# Antibody contacts on a bacterial 4Fe-4S ferredoxin-type domain

An asparagine in one of the target's helices stands out at this site, where two heavy-chain loops of an antibody Fv converge on it. The target is a bacterial 4Fe-4S ferredoxin-type domain-containing protein. All structures and outcomes here are unverified predictions from a structural model, not measurements.

Target sequence: MSVKTKKAFRVAIDKNLCKECRICVRVCPKNVFDVDERGIVYIKFEDSCIGCNICENLCPDFAIEVKKK

Starting Fv: VH: EVQLVESGGALVQPGRSLRLSCAASGFTFSKRIMHWVRQAPGKGLEWVSGIDGSGGYTGYADSVKGRFTISRDNAKNSLYLQVNSLRAEDTALYYCVKQPSLRIDPSGGYEISEYWGQGTLVTVSS VL: DIVMTQFPLSLPVTPGEPASISCRSSQSLSDSNGPALLDWYLQKPGQSPQLLIYLADWRASGVPDRFSGSGSGTDFTLKISRVEAEDVGVYYCMQIYNGGTFGQGTRLEIK

Predicted complex (target, then binder):
């Protein structure tokens, strides 16, 4: 059975904590994160998040939060 | 110097209950996702359950849903697994596992680390 | 559910020679430009399992560079360029795309 894609998760980056290591971009299986032309990480595809928590758990700055909507 | 020490495993009859514990040290326990993984004697590994840092999100393998409950006490740096309605197929060594996280090495690079306890043995025998 | 299948189940090797272990999933573990959600573990005799490779190709802390992981989609490979006596144990792949599922294990032994 395939789970329908729906907006089940909210993703936030605390920019006061984030030091722009870009590990979240590397590890997200759904490409939720991207880097803009200045090298700043931003949330591009929040609706693709599956709630795996890999980014939140790996973030060395504890800057990422993933919540159920 | 991450340490995970499981306890609470015992020999019990089918249908009984146990509470497994894992004492954690050497990291910020309240910020880390934790898991239970089990291994039946002479068999492979089976993921059992996971819990997020706050305890607000939990997950279970289908084989244990409705019988097992994962919980944590962040004030005591402790992870728990309540194992109810035990069956012979639940016989296993139960590991406490810290989900992979980053460590900053002395050169300033990032390294992936994960830690497992030594396990606590549950034997369900009639 | 995602089924994980390992080949071979038993792998005798001569010290100093290469070894290769295959893992296949019943569905793709890389469904975007992101990493494949497949880990590798080693369980040495009498020890707890240890992470070797995270997300198909990222070596864990303290793992020698003679270990490497590769693959995408449904097919993954763990390679040891030169087997040493300390590499003896059971190797597991694990999908982390949906919950977790281990392969049945590959026992590596020195012959």
């Amino acid at each position: 059975m395939s789970v329908k894609t729906k907006k089940a998760f909210r993703v936030a980056i605390d920019k006061n904590l984030c030091k722009e290591c870009r590990i979240c971009v590397r590890v997200c299986p759904k490409n939720v994160f991207d880097v803009d032309e200045r090298g700043i990480v931003y949330i591009k595809f929040e609706d693709s998040c599956i709630g795996c928590n890999i980014c939140e758990n790996l973030c060395p700055d504890f800057a990422i939060e993933v919540k159920k909507k | 110097e991450v340490q995970l020490v499981e306890s609470g495993g015992a020999l019990v009859q089918p249908g009984r209950s146990l509470r497994l514990s894992c004492a954690a040290s050497g990291f910020t326990f309240s910020k880390r996702i934790m898991h239970w993984v089990r291994q039946a004697p002479g068999k492979g590994l089976e993921w059992v359950s996971g819990i997020d840092g706050s305890g607000g999100y939990t997950g279970y393998a289908d084989s244990v849903k409705g019988r097992f409950t994962i919980s944590r006490d962040n004030a005591k740096n402790s992870l728990y697994l309540q194992v109810n309605s035990l069956r012979a197929e639940d016989t296993a060594l139960y590991y406490c596992v810290k989900q992979p996280s980053l460590r900053i090495d002395p050169s300033g690079g990032y390294e992936i680390s994960e830690y497992w306890g030594q396990g606590t043995l549950v034997t369900v025998s009639s | 559910d995602i089924v994980m299948t390992q080949f071979p189940l038993s792998l005798p090797v001569t010290p100093g020679e290469p070894a290769s272990i295959s893992c296949r999933s019943s569905q793709s573990l890389s469904d975007s430009n992101g990493p494949a959600l497949l880990d590798w573990y080693l369980q040495k005799p009498g020890q707890s399992p240890q992470l070797l490779i995270y997300l198909a190709d990222w070596r864990a802390s303290g793992v020698p560079d003679r270990f490497s992981g590769s693959g995408s989609g449904t097919d993954f490979t763990l390679k040891i360029s030169r087997v040493e006596a300390e590499d003896v144990g059971v190797y597991y792949c694990m999908q982390i795309y949906n919950g977790g599922t281990f392969g049945q294990g590959t026992r590596l032994e020195i012959k």

Residues are numbered sequentially along each chain, not by an antibody scheme. Each design makes one change to the incumbent, the best design so far.

## Heavy-chain loops and the light-chain CDR-L1 tip

The first design, heavy-chain p.Gly56Ser, replaces a CDR-H2 glycine that has no stable contact with the target. The predicted effect is inconsequential. Serine also stays out of reach, which probably explains the indifference. Ties like this one are not carried forward.

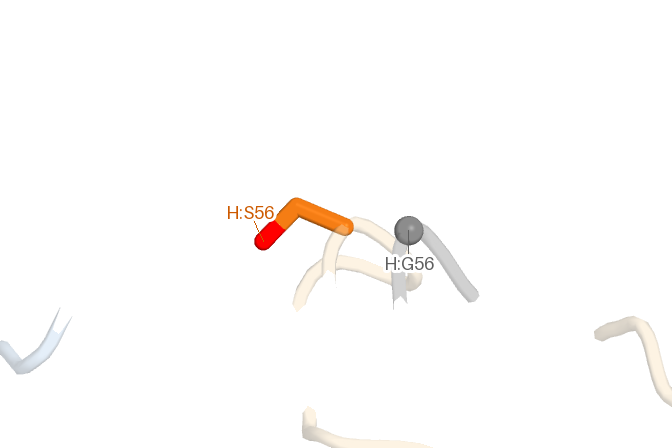
Heavy-chain p.Gly56Ser, with the old residue gray and the new one orange; target residues, blue in these close-ups, are too distant to appear. Here and below, any dashes link polar atoms that lie close in one sampled model; the description keeps to bonds found in a majority of the models.

Heavy-chain p.Arg32Lys alters a CDR-H1 arginine that hydrogen-bonds to the backbone of target Asn57, the helical asparagine, and rests against target Phe62. The change is predicted to preserve binding. Lysine keeps the hydrogen bond but leaves Phe62, suggesting that this packing is dispensable.

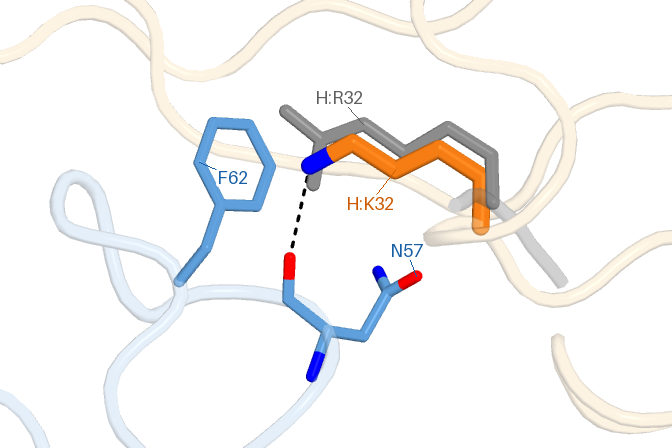
Heavy-chain p.Arg32Lys beside target Asn57 and Phe62.

Light-chain p.Pro35Val changes a CDR-L1 proline lying against target Val27, Cys28 and Pro29. With valine in place, modelled binding is about the same as the incumbent's. Valine retains Val27 and Pro29, while light-chain Asp31 reaches Pro29 and light-chain Asn33 hydrogen-bonds to target Asn31. Either compact nonpolar residue seems to fit.

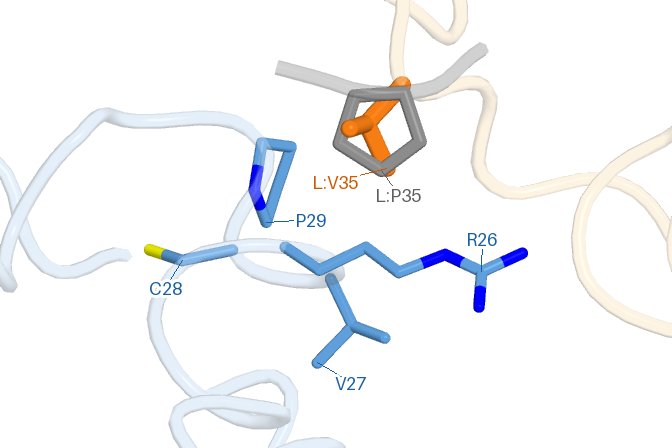
Light-chain p.Pro35Val with target Arg26, Val27, Cys28 and Pro29.

Heavy-chain p.Pro100Gly removes the ring of a CDR-H3 proline whose backbone hydrogen-bonds to target Asn57. This variant's predicted binding parallels the incumbent's. The bond survives, presumably because it needs no side chain, and light-chain Tyr97 gains a hydrogen bond to target Lys30.

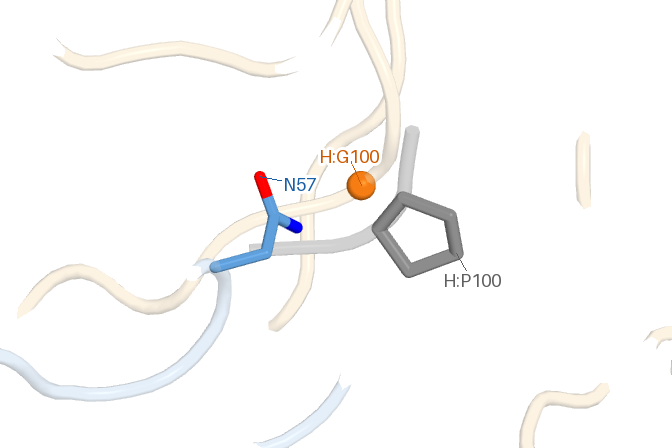
Heavy-chain p.Pro100Gly next to target Asn57.

Heavy-chain p.Leu102Ile swaps a CDR-H3 leucine nestled against target Ile23 and Leu58. It yields a binder computed to be equivalent to the incumbent. Isoleucine meets the same residues, so this hydrophobic patch apparently accepts either branching pattern.

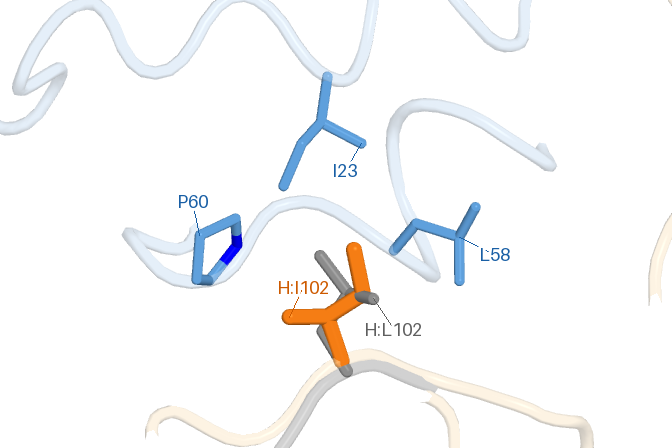
Heavy-chain p.Leu102Ile with target Ile23, Leu58 and Pro60.

## Around target Val27 and Phe62

Light-chain p.Leu55Tyr replaces a CDR-L2 leucine that leans on target Val27. The variant is expected to lose a great deal of affinity and is not kept. The model cannot place it reliably, so no new contacts can be read. One possibility is that a long, rigid phenol cannot fit where leucine does.

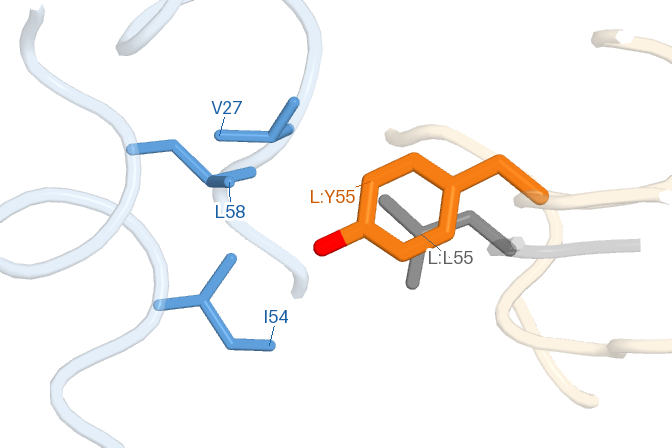
Light-chain p.Leu55Tyr near target Val27, Ile54 and Leu58.

Heavy-chain p.Lys31Arg changes a CDR-H1 lysine lying along target Phe62. Its predicted effect is negligible. Arginine covers the same ring, and the bond from light-chain Tyr97 to target Lys30 appears again. Both long, positively charged side chains seem to serve equally well.

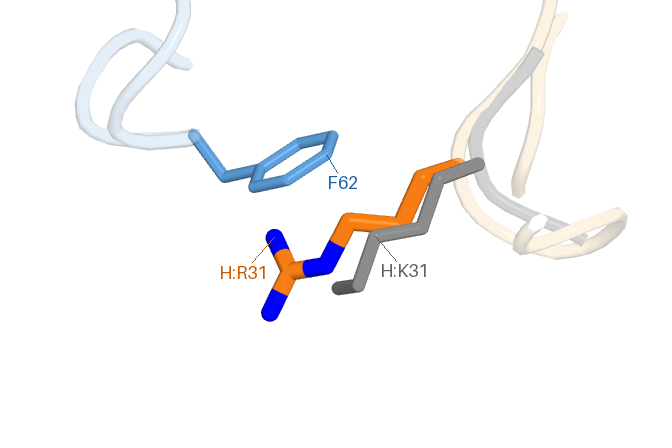
Heavy-chain p.Lys31Arg against target Phe62.

Light-chain p.Gly34Arg replaces a CDR-L1 glycine that only grazes target Cys28, Pro29 and Asn31. The change greatly tightens predicted binding, and this design becomes the incumbent. Arginine hydrogen-bonds to the backbone of target Val25, Arg26 and Cys28, lies against Pro29 and Asn31, and also hydrogen-bonds to Asn31. Heavy-chain Tyr110 loses touch with target Cys21.

The target passes from helix to loop here, and such helix ends often expose backbone carbonyls. A guanidinium group can donate hydrogen bonds to several at once, which likely accounts for the gain.

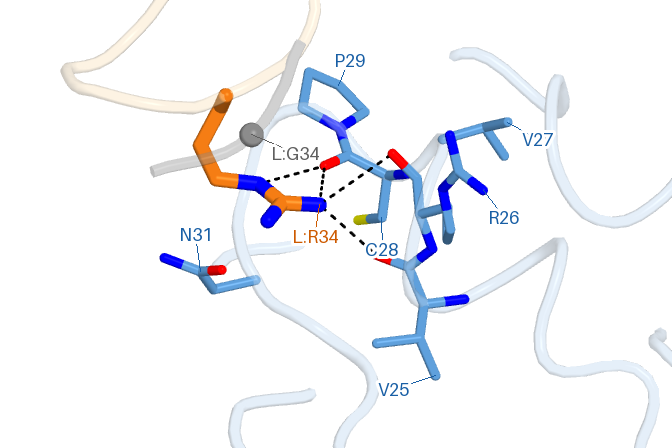
Light-chain p.Gly34Arg with target Val25 through Pro29 and Asn31.

## The helix carrying target Asn57 and Leu58

Heavy-chain p.Ile33Thr alters a CDR-H1 isoleucine that presses against target Asn53 and Asn57 and uses its backbone to hydrogen-bond to Asn57. With threonine in place, predicted binding is far stronger, and this change joins light-chain Arg34 in the incumbent. Threonine keeps the backbone bond and adds side-chain hydrogen bonds to both asparagines.

Heavy-chain Tyr57 now also touches target Phe9 and hydrogen-bonds to target Asn53 and the Gly51 backbone, while heavy-chain Pro100 loses its bond to Asn57. The likely advantage is that threonine keeps isoleucine's β-branching but offers the amides a hydroxyl in place of hydrocarbon.

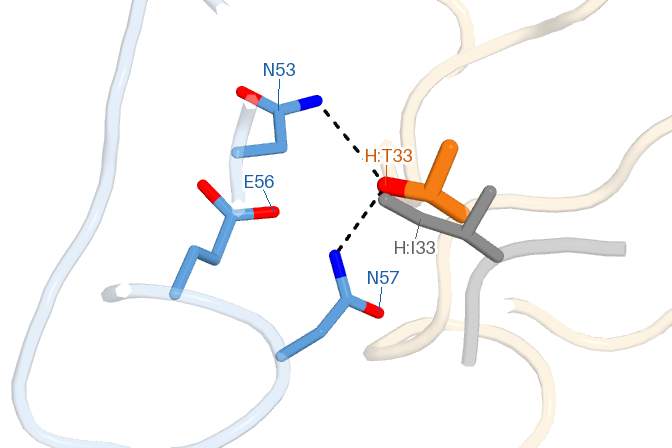
Heavy-chain p.Ile33Thr with target Asn53, Glu56 and Asn57.

Heavy-chain p.Ile112Pro changes a CDR-H3 isoleucine that just brushes target Leu58. The variant's modelled binding matches the incumbent's. Proline makes no lasting contact, and light-chain Trp58 now meets target Leu58. The isoleucine probably contributes little.

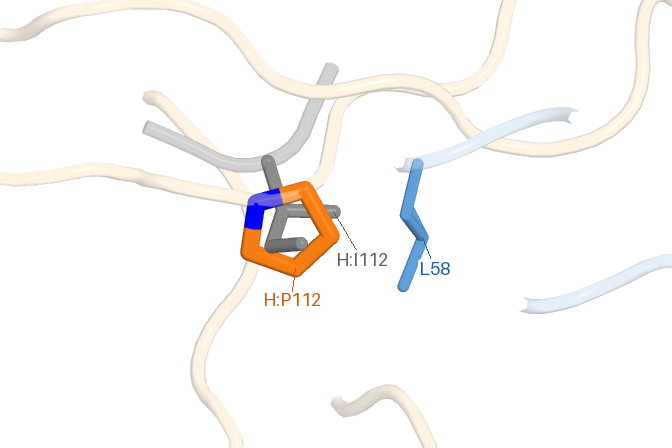
Heavy-chain p.Ile112Pro near target Leu58.

Heavy-chain p.Thr33Pro replaces the threonine that bonds to target Asn53 and Asn57. It yields a much looser predicted binder, so threonine stays. Proline merely rests against Asn57, and heavy-chain Tyr57 loses its contacts with target Phe9, Gly51 and Asn53.

Heavy-chain Arg32 and Pro100 gain hydrogen bonds to Asn57, and heavy-chain Tyr57 gains one to the target Lys68 backbone, but these evidently do not compensate. Proline has neither a hydroxyl nor a backbone NH, which plausibly explains the loss.

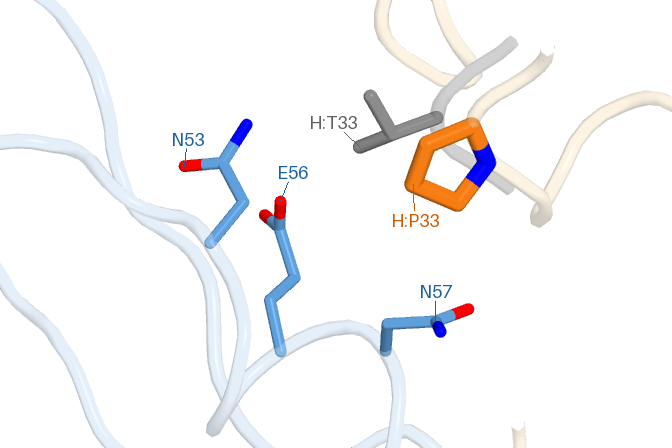
Heavy-chain p.Thr33Pro with target Asn53, Glu56 and Asn57.

Heavy-chain p.Ser101Thr adds a methyl group to a CDR-H3 serine that skims target Asn57 and Leu58. The variant is expected to keep the incumbent's affinity. Threonine settles against Asn57, and among other small shifts, heavy-chain Ile104 takes over target Pro60 from heavy-chain Tyr110. The extra packing appears too modest to matter.

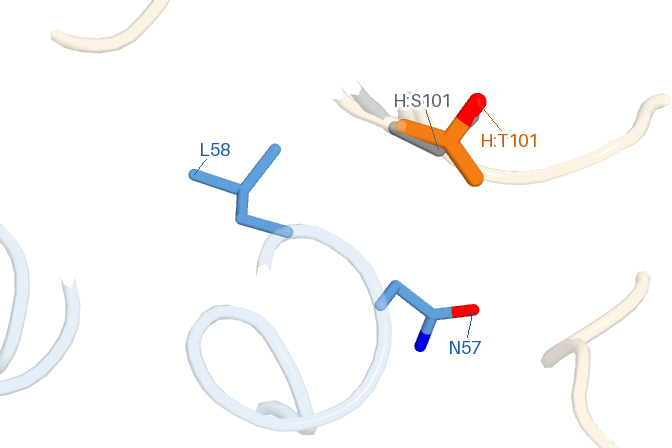
Heavy-chain p.Ser101Thr beside target Asn57 and Leu58.

## The light-chain face and CDR-H2

Light-chain p.Pro35Tyr revisits the proline next to light-chain Arg34, which in the incumbent touches target Val27. The predicted effect is detrimental, and proline is retained. Tyrosine reaches target Arg26 as well as Val27, but Arg34 loses its bonds to the target Arg26 and Cys28 backbone, and light-chain Asp31 no longer packs against target Lys30. Since valine was tolerated earlier, though without Arg34 present, the ring's bulk probably unseats its neighbor.

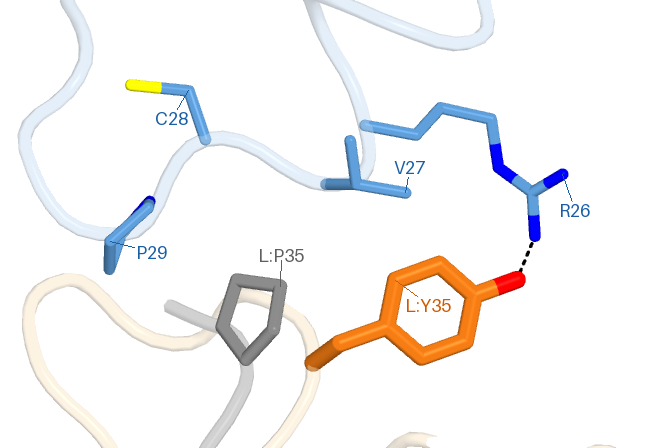
Light-chain p.Pro35Tyr with target Arg26, Val27, Cys28 and Pro29.

Heavy-chain p.Asp52Val removes the charge from a CDR-H2 aspartate in marginal contact with target Asn53 and Val66. The change preserves computed binding. Valine only grazes Asn53, and heavy-chain Gln99 loses a hydrogen bond to the target Cys52 backbone. Neither that bond nor the charge seems essential.

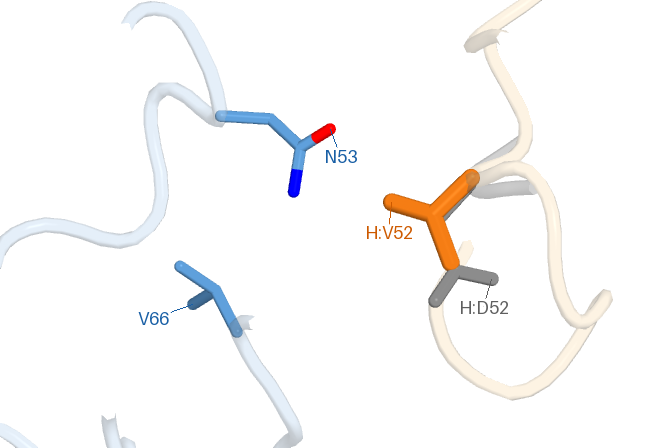
Heavy-chain p.Asp52Val near target Asn53 and Val66.

Light-chain p.Tyr54Leu replaces a framework tyrosine that sits against target Leu58. With leucine there, predicted binding is about level with the incumbent's. The Leu58 contact persists, while heavy-chain Leu102 and Ile104 replace heavy-chain Tyr110 on target Pro60. Nonpolar surface, aromatic or not, appears sufficient.

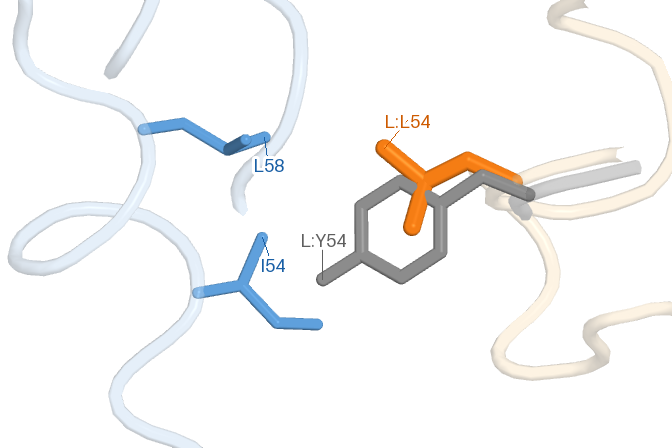
Light-chain p.Tyr54Leu with target Ile54 and Leu58.

Light-chain p.Leu37Gly strips the side chain from a CDR-L1 leucine touching target Pro29. The variant's modelled binding underperforms the incumbent's, so leucine stays. Glycine makes no stable contact. It probably leaves a gap beside the proline ring and may also loosen the loop.

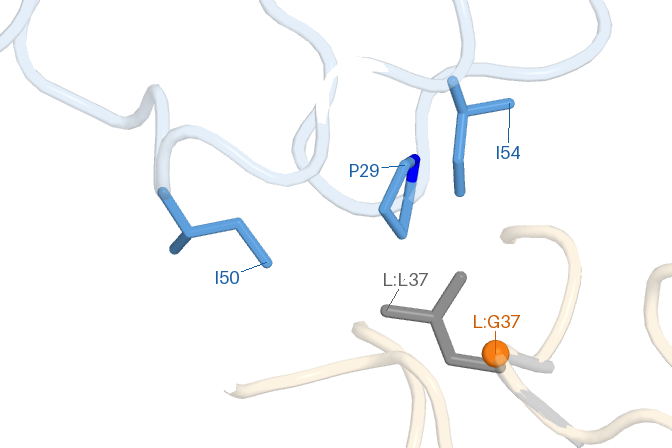
Light-chain p.Leu37Gly with target Pro29, Ile50 and Ile54.

Heavy-chain p.Tyr57Met changes the CDR-H2 tyrosine that lies against target Phe9, Val66 and Lys68 and hydrogen-bonds to target Asn53 and the Gly51 backbone. It yields a predicted equal of the incumbent. Methionine gives up both bonds and contacts target Phe9, Gly51 and Lys67. Its flexible nonpolar chain may compensate, or the bonds may be worth little.

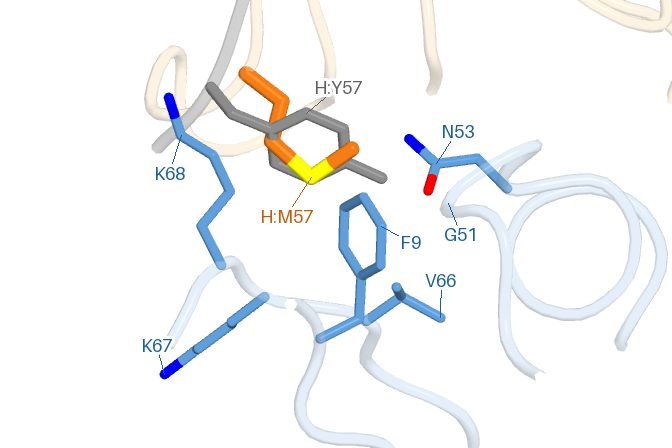
Heavy-chain p.Tyr57Met among target Phe9, Gly51, Asn53, Val66, Lys67 and Lys68.

Heavy-chain p.Gly53Leu enlarges a CDR-H2 glycine that scarcely reaches target Glu56. The variant is expected to hold the incumbent's affinity. Leucine rests on Glu56, while heavy-chain Thr33 loses its bond to target Asn53. The two effects may cancel, or both may be minor.

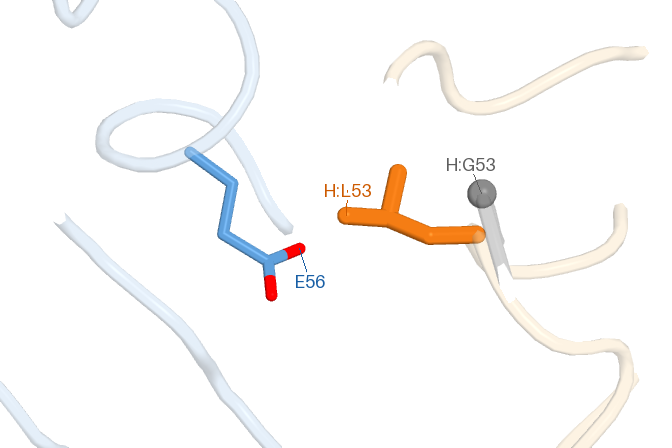
Heavy-chain p.Gly53Leu beside target Glu56.

## The whole interface

The best design overall is light-chain p.Gly34Arg + heavy-chain p.Ile33Thr. It is predicted to bind far better than the starting Fv, and its interface is modelled with confidence.

Final Fv: VH: EVQLVESGGALVQPGRSLRLSCAASGFTFSKRTMHWVRQAPGKGLEWVSGIDGSGGYTGYADSVKGRFTISRDNAKNSLYLQVNSLRAEDTALYYCVKQPSLRIDPSGGYEISEYWGQGTLVTVSS VL: DIVMTQFPLSLPVTPGEPASISCRSSQSLSDSNRPALLDWYLQKPGQSPQLLIYLADWRASGVPDRFSGSGSGTDFTLKISRVEAEDVGVYYCMQIYNGGTFGQGTRLEIK

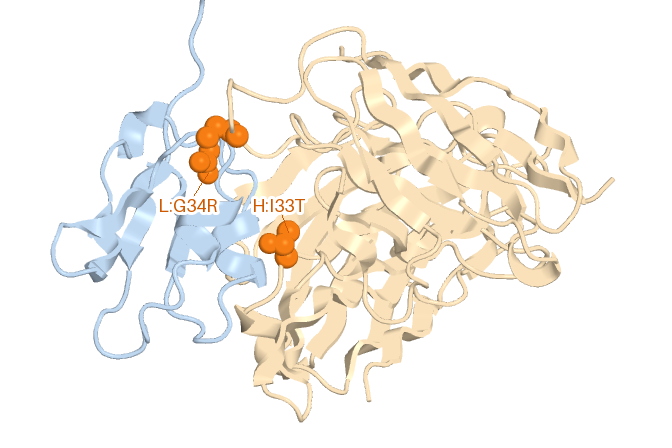
The final complex, with the target pale blue, the Fv pale orange and the side chains that differ from the start as orange spheres.

The predictions favor two polar anchors. Light-chain position 34 wants a long hydrogen-bond donor, here arginine, for the backbone of target Val25, Arg26 and Cys28 and for target Asn31. Heavy-chain position 33 wants a small hydroxyl-bearing residue, here threonine, with its backbone free to bond to target Asn57. Bonds to target Asn53 look more negotiable.

Around these anchors, the models favor nonpolar packing: leucine at light-chain 37 and 55 for target Pro29 and Val27, and a compact residue at light-chain 35. There is more latitude at heavy-chain 102 (leucine or isoleucine), light-chain 54 (tyrosine or leucine) and heavy-chain 57 (tyrosine or methionine), and either lysine or arginine suits heavy-chain 31 and 32. The predictions argue against tyrosine at light-chain 35 or 55, glycine at light-chain 37, and proline at heavy-chain 33.